# Antibody design against a Sphingomonas VapC toxin

The target was a VapC family toxin from a Sphingomonas type II toxin-antitoxin system.

Target (residues unprefixed): MRLLLDTHFLIWMVIDPGEIGRREKVLISRNDLVVSPVSIWELRNKWQKHGGNKSRRDLLDPSVALAYVIGTGLELAPLTGEDCAAALDTLMPHHDPFDEMLLIHAQRLGAKLLTRDTQLVDHPLAISA

Starting Fv (heavy H: and light L:, each numbered sequentially): VH: EVQLQQSGAELVKPGASVKLSCKASGYTFTSPEMYWVKQRPGQGPEWIGEILPGLGLVKFNEKFKSKATLTVDKSSSTAYIQLSSLTSEDSAVYYCSSESEADPGLFLMAYWGQGTTLTVSS VL: DVVMTQTPKFLLVSAGDRVTITCKASQSVKNSLAWYQQKPGQSPKLLIYYASSRYTGVPDRFTGSGYGTDFTFTISAVQAEDLAVYFCQQSYSDPWTFGGGTKLEIK

Folding the sequences together gives this model.
């Protein structure tokens, strides 16, 4: 299957790979990985607001993240205007615009969103180890 | 048949660095975890860490985090361990070990290389 | 780190004897425990995983049991080829840790 990485998994792959559990690595190694530009933009948003705060573990320079994706040959799937306007077939239990767009992108790609978010793991388009 | 062929014995001076290799064959190199283990004479083995070769994702025993660097060359199906700032405490046999691709999610050190003897001597 | 304590450290037995080796963990590792055989001059060989499961090709005279902190490895009728050092290893908690080993010699 195709796995769309949530933004935390991308951060961990780049700066803290030891955070990724072994069962998550089984999923990662057995499936085709996809990165969404939504994650790059989420990183940009956080980086612009908090880039000097070294205590934040969810911060990564978006240019560094993009270089990692290109350098490792991970698929960066284009996001379209149609994606941005699309409705999610199954609603989320909470409203986070980045999570919503990640799920919409997964929906179009026929992918599952790899996430640890306990509010998302029961969503039909979400998967966890 | 799965094989892990390790590089030959090394004799090095204190303070130097060394890079040991482990060439894999007989399975899809990128999917199973590759483990590294240190064993000093008369002692139990020590787990150094692991690497997922397809993405280069590493995890370390904290004891070795500043000592060891784990890398792979996917085109040659070869894993490497580089050991830095060598001391006599680093003299040991170093093993690579692979999990079985047939048993994903069991996290077994199922296949072992023959080991590389490292001697750090002044 | 989870400390794995093996006993005994050394065994001298006759062919045909029953051998029992114990491994104690300093905290629960549930069933995430493996046993290895290391013959002189060789790399370790996986015998038992998940406390009691025999790995492929391992003779049925090798058995394991236990859960939590107390584990037992048994050779029901020792053969001359079983001369080796035996190690337990836990895989429940990082870092993975090994016991100190049990050297088995045959008279």
């Amino acid at each position: 299957m195709r796995l769309l990485l949530d933004t935390h998994f991308l951060i961990w792959m780049v700066i803290d790979p030891g955070e990724i559990g072994r069962r998550e690595k089984v999923l990662i190694s057995r499936n085709d990985l996809v990165v969404s530009p939504v994650s790059i933009w989420e990183l940009r948003n956080k980086w612009q607001k908090h880039g000097g705060n070294k205590s934040r573990r969810d911060l990564l320079d978006p240019s560094v993240a993009l270089a990692y994706v290109i350098g490792t040959g991970l698929e960066l799937a284009p996001l379209t205007g149609e994606d941005c306007a699309a409705a999610l077939d199954t609603l989320m239990p909470h409203h986070d615009p980045f999570d919503e767009m990640l799920l919409i992108h997964a929906q179009r790609l026929g992918a599952k969103l790899l996430t640890r978010d306990t509010q998302l793991v029961d969503h039909p388009l979400a998967i966890s180890a | 048949e799965v094989q892990l062929q390790q590089s030959g014995a090394e004799l090095v001076k204190p303070g130097a660095s060394v890079k040991l290799s482990c060439k894999a064959s007989g399975y899809t190199f990128t999917s199973p975890e590759m483990y590294w283990v240190k064993q000093r004479p008369g002692q139990g083995p020590e787990w150094i860490g692991e690497i997922l070769p397809g993405l280069g994702l590493v995890k370390f025993n904290e004891k070795f985090k500043s000592k060891a660097t784990l890398t792979v060359d996917k085109s040659s199906s070869t894993a490497y361990i580089q050991l830095s700032s060598l001391t006599s405490e680093d003299s040991a046999v170093y093993y690579c070990s692979s999990e079985s691709e047939a048993d994903p999610g069991l996290f077994l050190m199922a296949y072992w290389g023959q080991g590389t003897t490292l001697t750090v001597s002044s | 780190d989870v400390v794995m304590t093996q006993t005994p450290k050394f065994l001298l037995v006759s062919a045909g004897d029953r051998v029992t080796i114990t491994c104690k963990a300093s905290q629960s590792v549930k069933n995430s425990l493996a046993w290895y055989q290391q013959k002189p001059g060789q790399s370790p060989k996986l015998l038992i995983y998940y406390a009691s499961s025999r790995y492929t090709g391992v003779p049925d005279r090798f058995t394991g049991s236990g859960y939590g902190t107390d584990f037992t490895f048994t050779i029901s009728a020792v053969q001359a080829e079983d001369l080796a050092v035996y190690f337990c290893q836990q895989s429940y908690s990082d870092p993975w840790t090994f016991g100190g080993g049990t050297k088995l010699e045959i008279k």

All structures and binding effects here were computed, not measured, and may be mistaken.

## 1. H:Leu55, H:Val58 and H:Lys59

The first mutant combined H:Leu55→Phe, H:Val58→Ser and H:Lys59→Leu in CDR-H2. H:Leu55 had grazed Met13, Ile28, Leu33, Tyr68 and Leu74, and H:Val58 had brushed Pro17 and Gly18. H:Lys59 had rested on Gly18, near the like-charged Arg22.

This was a much poorer predicted binder than the start. It could not be placed reliably on the target, leaving the cause unclear.

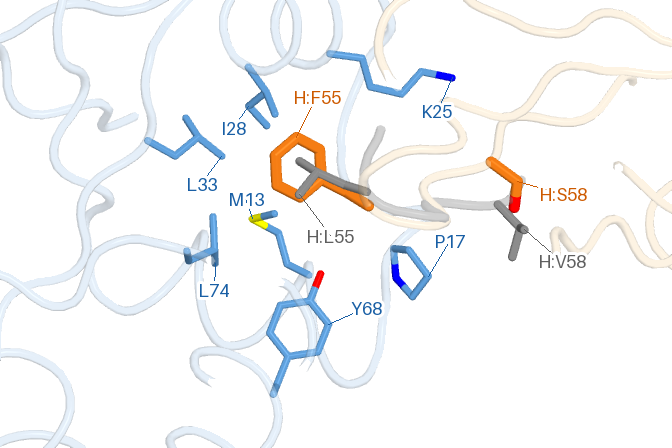
H:Leu55→Phe and H:Val58→Ser near Met13, Pro17, Ile28 and Leu74, with old side chains gray, new ones orange and target residues blue. These views use one predicted model apiece and draw its polar contacts as dashes; the text counts only contacts that most of the models share.

## 2. H:Lys59, H:Pro104 and H:Gly105

H:Lys59→Thr came with H:Pro104→Asn and H:Gly105→Val in CDR-H3. The lysine had touched Gly18, the proline had leaned on Arg30, and the glycine had skimmed Arg23 and Val26.

Again the result was a far poorer predicted binder, with no dependable complex. Removing the positive charge near Arg22 had not sufficed in either combination.

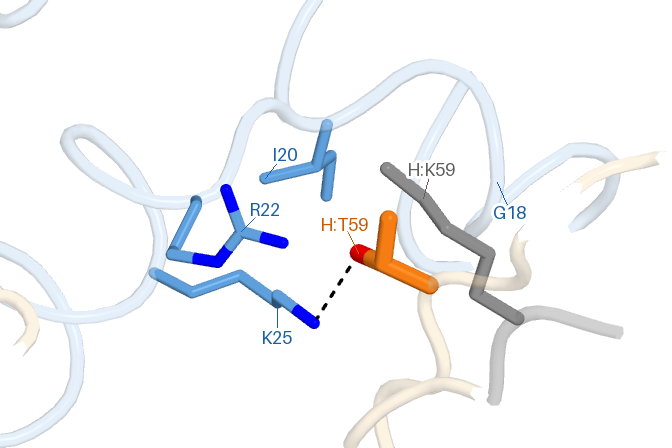
H:Lys59→Thr beside Gly18, Ile20, Arg22 and Lys25.

## 3. H:Ser31, H:Glu33 and H:Leu52

Next came H:Ser31→Asn, H:Glu33→Lys and H:Leu52→Glu. The serine had just reached Ser29, the glutamate had formed a salt bridge with Lys25, and the leucine had lain against Lys25 and Ser29.

The mutant was a much poorer predicted binder, its position uncertain. Charge reversal at H:33 plausibly turned attraction to Lys25 into repulsion.

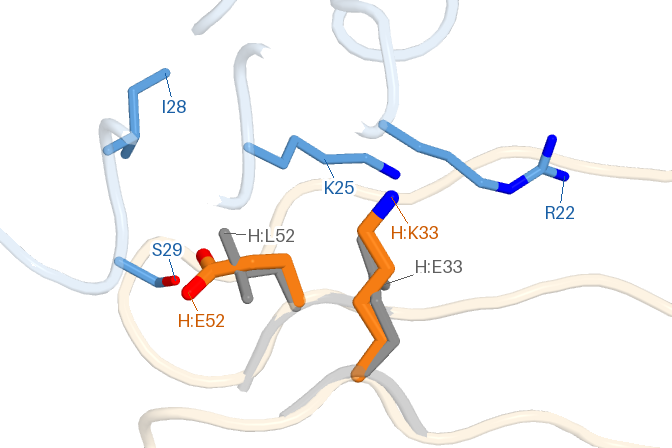
H:Leu52→Glu and H:Glu33→Lys, overlaid on the earlier pose, near Arg22, Lys25 and Ser29.

## 4. L:Tyr50

L:Tyr50→Lys changed a CDR-L2 residue that had no persistent target contact.

It gave a better predicted binder, which became the best design so far. The lysine made no lasting contact either, so the contacts did not explain the gain.

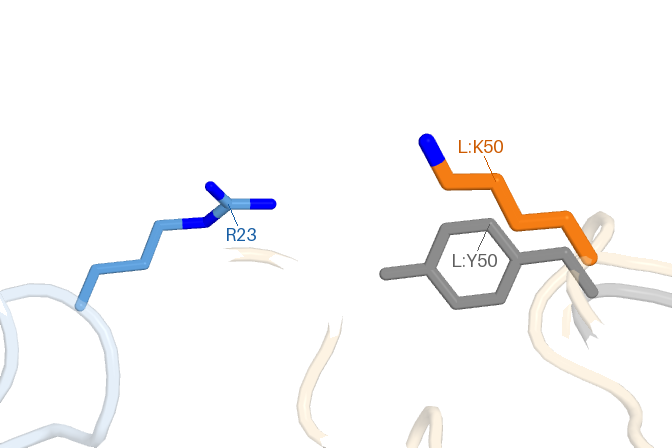
L:Tyr50→Lys shown with Arg23.

## 5. H:Gly54, H:Leu55, H:Glu101 and H:Gly105

This mutant carried H:Gly54→Arg, H:Leu55→Phe, H:Glu101→Gln and H:Gly105→Pro. H:Gly54 had made no regular contact, and H:Leu55 had only grazed the hydrophobic patch around Met13. The H:Glu101 backbone had hydrogen-bonded to Arg30, while H:Gly105 had brushed Arg23.

A better predicted binder emerged, and all four replacements were kept. H:Arg54 lay against Ser29 and hydrogen-bonded to the backbone of Ile28, Ser29 and Asn31. H:Phe55 nestled against Met13, Ile28, Leu33 and Leu74, and H:Pro105 met Val26. H:Gln101 only skimmed Arg30 and H:Pro104 lost contact with it, but new backbone hydrogen bonds joined H:Ala102 to Arg30 and H:Ser31 to Ser29.

Arginine suits the exposed carbonyls at a helix end, and phenylalanine probably filled the patch more fully than leucine. Neither could be credited alone, and the same phenylalanine had appeared in the much poorer first mutant.

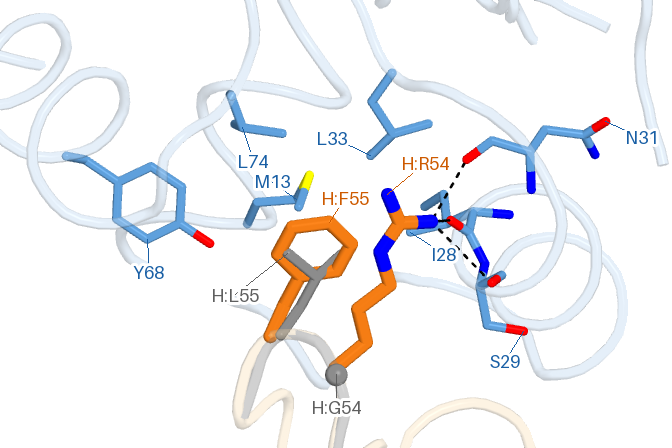
H:Leu55→Phe and H:Gly54→Arg among Met13, Ile28, Ser29, Asn31, Leu33 and Leu74.

## 6. H:Ser31, H:Phe55, H:Lys59 and L:Trp96

H:Ser31→Leu, H:Phe55→Val, H:Lys59→Tyr and L:Trp96→Asp were tried together. The old residues had contacted Ser29, the hydrophobic patch, Gly18 and Arg22, respectively.

Against the best design so far, this was a much poorer predicted binder. No trustworthy arrangement emerged, perhaps because small side chains could not replace the broad surfaces of two aromatic rings.

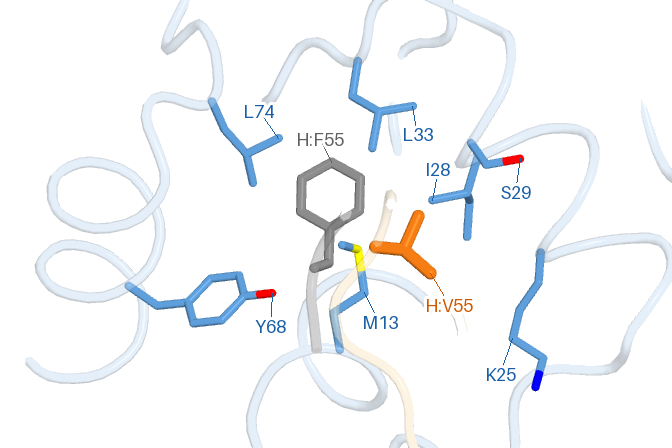
H:Phe55→Val, overlaid on the earlier pose, facing Met13, Ile28, Leu33 and Leu74.

## 7. H:Phe55, H:Val58 and H:Ser100

Here the replacements were H:Phe55→Ile, H:Val58→Leu and H:Ser100→Gly. The phenylalanine had covered the patch, the valine had brushed Pro17 and Gly18, and the serine had lacked a stable contact.

They produced a far poorer predicted binder. H:Ile55 retained Met13, Leu33 and Leu74 and gained a backbone hydrogen bond to Tyr68, but lost Ile28. Contacts at H:58 and H:100 were unchanged. H:Leu57 and H:Lys59 gained interactions, whereas H:Ser31 lost its bond to Ser29, and H:Glu33 and H:Glu50 no longer pressed against Lys25 and Arg22. The interface may have shifted into a less favorable fit.

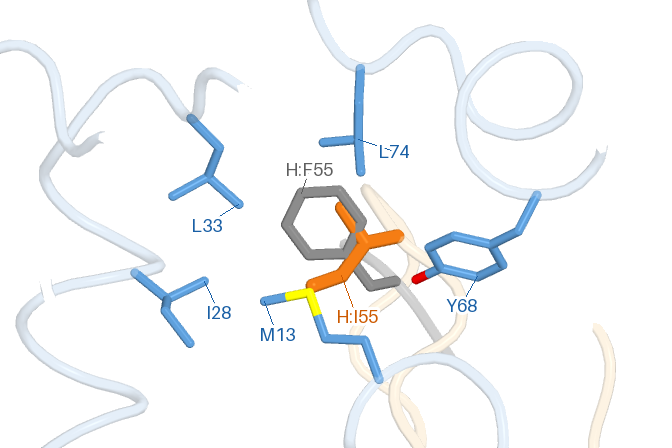
H:Phe55→Ile with Met13, Ile28, Leu33, Tyr68 and Leu74.

## 8. H:Arg54, H:Leu57 and H:Phe107

H:Arg54→Ile altered the residue bonded to the helix end, H:Leu57→Arg one touching Met13 and Pro17, and H:Phe107→Tyr a ring lying across Arg22, Arg23 and Val26.

The outcome was a much poorer predicted binder that could not be confidently positioned. Isoleucine lacks side-chain hydrogen-bond donors, and arginine at H:57 likely suited its nonpolar neighbors badly.

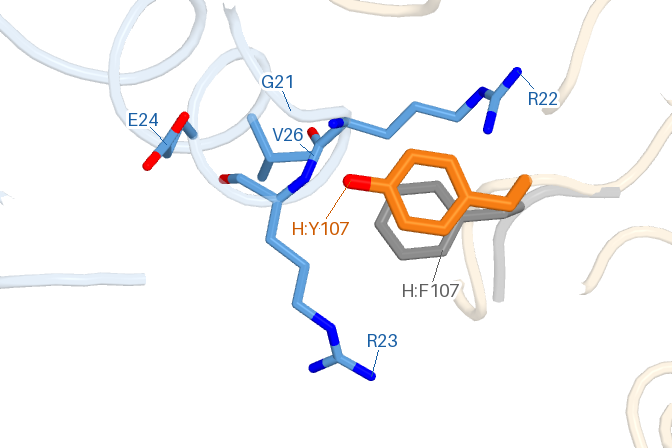
H:Phe107→Tyr, overlaid on the earlier pose, beside Arg22, Arg23 and Val26.

## 9. H:Ser31, H:Leu52 and H:Pro104

This mutant introduced H:Ser31→Glu, H:Leu52→Ala and H:Pro104→Asp. The serine backbone had bonded to Ser29, the leucine had touched Lys25 and Ser29, and the proline by now had no consistent partner.

It was a better predicted binder and became the best design so far. H:Glu31 formed a salt bridge with Arg30, as H:Asp104 did with Arg23, while H:Ala52 kept only Lys25. H:Leu57 also reached Lys25, and new backbone hydrogen bonds linked H:Asp103 to Arg30 and H:Pro105 to Arg23. The added acids probably complemented this basic helix, though their effects were not separated from the alanine's.

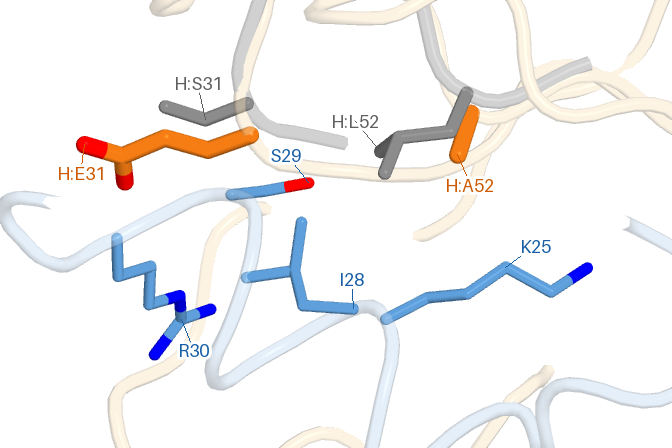
H:Leu52→Ala and H:Ser31→Glu near Lys25, Ser29 and Arg30.

## 10. H:Glu31, H:Arg54 and H:Ala102

H:Glu31→Ser and H:Arg54→Gly restored starting residues, alongside H:Ala102→Ser. The glutamate and the alanine backbone had engaged Arg30, and the arginine had held the helix end.

This made a far poorer predicted binder with no reliable placement. Losing the salt bridge and the arginine's hydrogen bonds together was a likely cause.

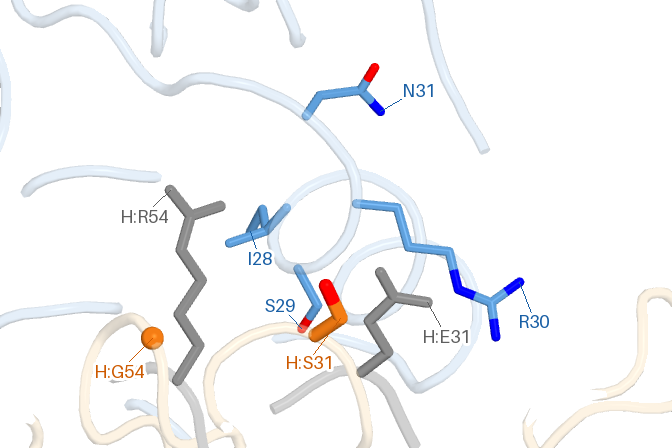
H:Arg54→Gly and H:Glu31→Ser with Ile28, Ser29, Arg30 and Asn31.

## 11. H:Arg54, H:Phe55, H:Leu57 and H:Asp103

The replacements were H:Arg54→Lys, H:Phe55→Trp, H:Leu57→Asp and H:Asp103→Tyr. The first three positions had covered the helix end, the patch and the Met13, Pro17 and Lys25 surface; the last had bonded to Arg30 through its backbone.

A much poorer predicted binder resulted, its orientation unresolved. Tryptophan may have crowded the patch, and burying aspartate beside Met13 and Pro17 could have been costly.

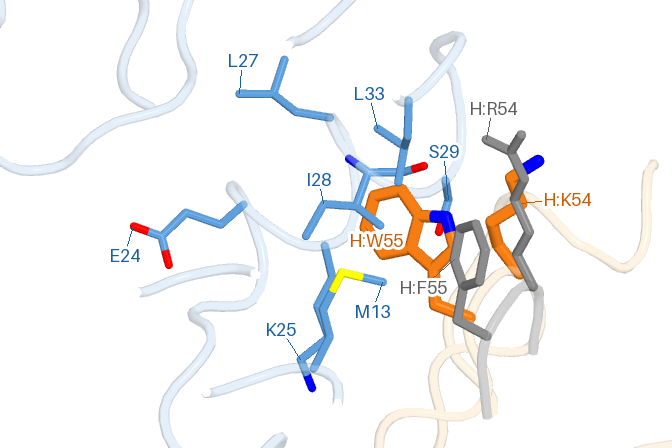
H:Phe55→Trp and H:Arg54→Lys, overlaid on the earlier pose, near Met13, Ile28, Ser29 and Leu33.

## 12. H:Phe107, L:Asp94 and L:Trp96

H:Phe107→Ile, L:Asp94→Gln and L:Trp96→Leu all changed partners of Arg22. Both rings had lain against it, and the aspartate had formed a salt bridge with it.

The mutant proved a far poorer predicted binder and yielded no credible complex. Arginine pairs well with acids and aromatic faces, so Arg22 presumably lost much of its support.

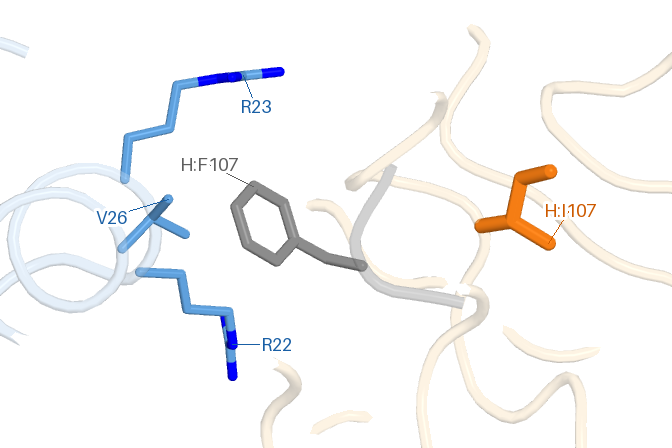
H:Phe107→Ile, overlaid on the earlier pose, with Arg22, Arg23 and Val26.

## 13. H:Thr30, H:Ala52, H:Phe55 and H:Leu57

H:Thr30→Ser accompanied H:Ala52→Gln, H:Phe55→Met and H:Leu57→Tyr. The threonine had brushed Ser29, the alanine had touched Lys25, and the phenylalanine and leucine had both met Met13.

This was a much poorer predicted binder, with uncertain geometry. Reshaping three neighboring side chains may have spoiled the fit of CDR-H2.

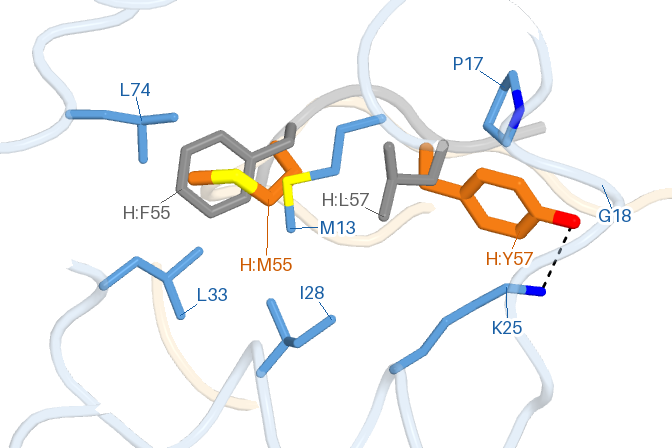
H:Phe55→Met and H:Leu57→Tyr near Met13, Pro17, Lys25 and Ile28.

## 14. H:Glu31, H:Leu57 and H:Asp103

H:Glu31→Lys, H:Leu57→Ile and H:Asp103→Thr followed. The glutamate side chain and aspartate backbone had bound Arg30, while the leucine had touched Met13, Pro17 and Lys25.

Together they gave a far poorer predicted binder. H:Lys31 merely grazed Ser29 and Arg30, H:Ile57 exchanged Met13 for Ile20, and H:Thr103 kept the backbone bond. H:Val58 and H:Lys59 lost their hold on Gly18, and H:Pro105 its bond to Arg23. Charge reversal beside Arg30 and a loosened CDR-H2 could both have contributed.

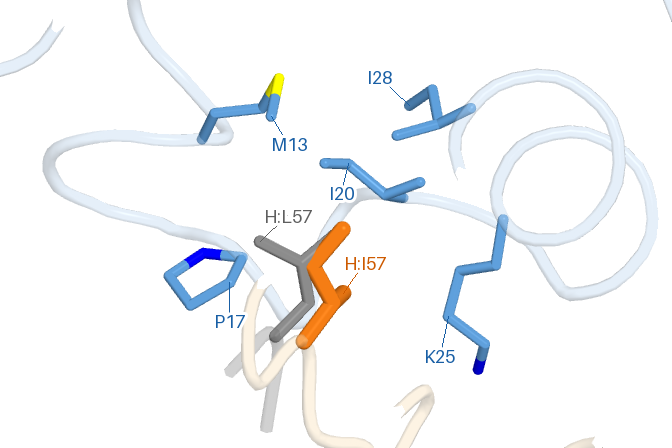
H:Leu57→Ile among Met13, Pro17, Ile20 and Lys25.

## 15. H:Glu33, H:Phe55 and H:Phe107

This mutant combined H:Glu33→Gln, H:Phe55→Ile and H:Phe107→Pro. The glutamate had paired with Lys25, and the rings had covered the patch and the Arg22, Arg23 and Val26 surface.

It was a much poorer predicted binder that could not be placed with confidence, probably because a salt bridge and both rings disappeared at once.

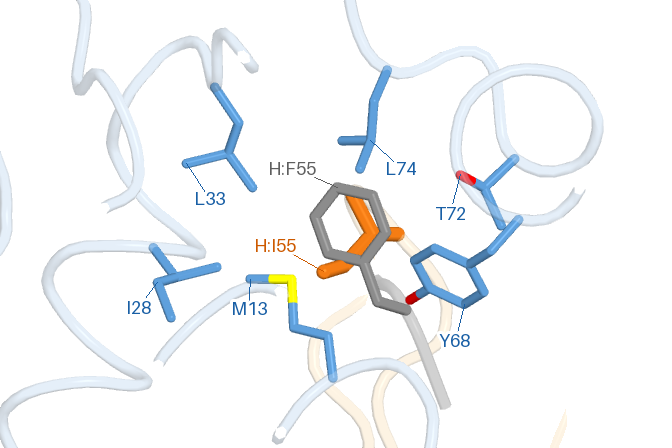
H:Phe55→Ile facing Met13, Ile28, Leu33 and Leu74.

## 16. H:Glu33, H:Arg54, H:Pro105 and L:Lys30

H:Glu33→Leu, H:Arg54→Lys, H:Pro105→Ala and L:Lys30→Ser were combined. The heavy-chain residues had engaged Lys25, the helix end, and Arg23 with Val26, respectively; L:Lys30 had no regular partner.

The result was a poorer predicted binder. H:Leu33 touched Arg22 and Lys25 without a salt bridge, H:Lys54 bonded to Ser29 and Asn31 but not Ile28, and neither H:Ala105 nor L:Ser30 held the target. The H:Val58 bond to Gly18 disappeared. Arg30 traded backbone bonds from H:Ala102 and H:Asp103 for one from H:Gln101 and a salt bridge with H:Asp103, which apparently did not offset the losses.

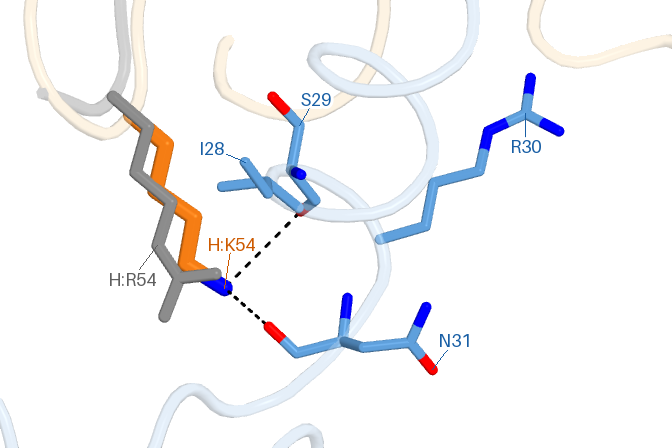
H:Arg54→Lys beside Ile28, Ser29, Arg30 and Asn31.

## The best design

Mutant 9, which also carried the replacements from mutants 4 and 5, was the best overall. It was a far better predicted binder than the start, with a confidently modelled interface.

Final sequence: VH: EVQLQQSGAELVKPGASVKLSCKASGYTFTEPEMYWVKQRPGQGPEWIGEIAPRFGLVKFNEKFKSKATLTVDKSSSTAYIQLSSLTSEDSAVYYCSSESQADDPLFLMAYWGQGTTLTVSS VL: DVVMTQTPKFLLVSAGDRVTITCKASQSVKNSLAWYQQKPGQSPKLLIYKASSRYTGVPDRFTGSGYGTDFTFTISAVQAEDLAVYFCQQSYSDPWTFGGGTKLEIK

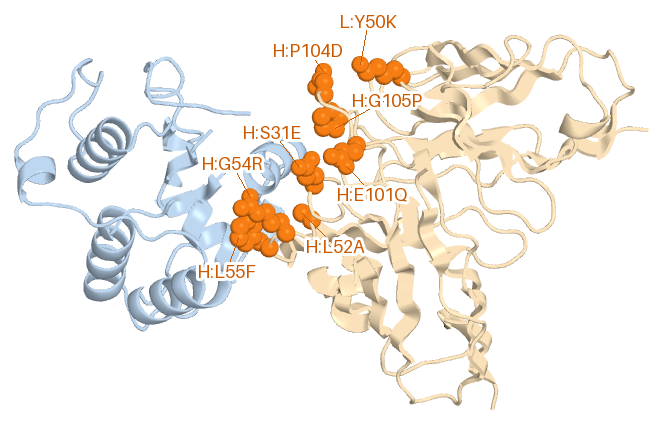
The final complex, with the target pale blue, the binder pale orange and side chains differing from the start as orange spheres.

## What this target wants

The predictions favored acids facing the basic helix: H:Glu31 for Arg30, H:Asp104 for Arg23, H:Glu33 and H:Glu50 for Lys25, and H:Glu50 and L:Asp94 for Arg22. Aromatic H:Phe107 and L:Trp96 flanked Arg22, with H:Pro105 against Val26.

In CDR-H2, they favored arginine at H:54 for the backbone at the helix end, phenylalanine at H:55 for the hydrophobic patch, and leucine at H:57 against Met13 and Pro17. A small alanine sufficed at H:52. Lysine at L:50 was favored for reasons the contacts did not reveal.

The predictions disfavored mutants that put lysine at H:31 or H:33, placed a charge at H:57, or replaced the interface's aromatic rings. Because those changes came in groups, they are combinations to avoid more than verdicts on single residues.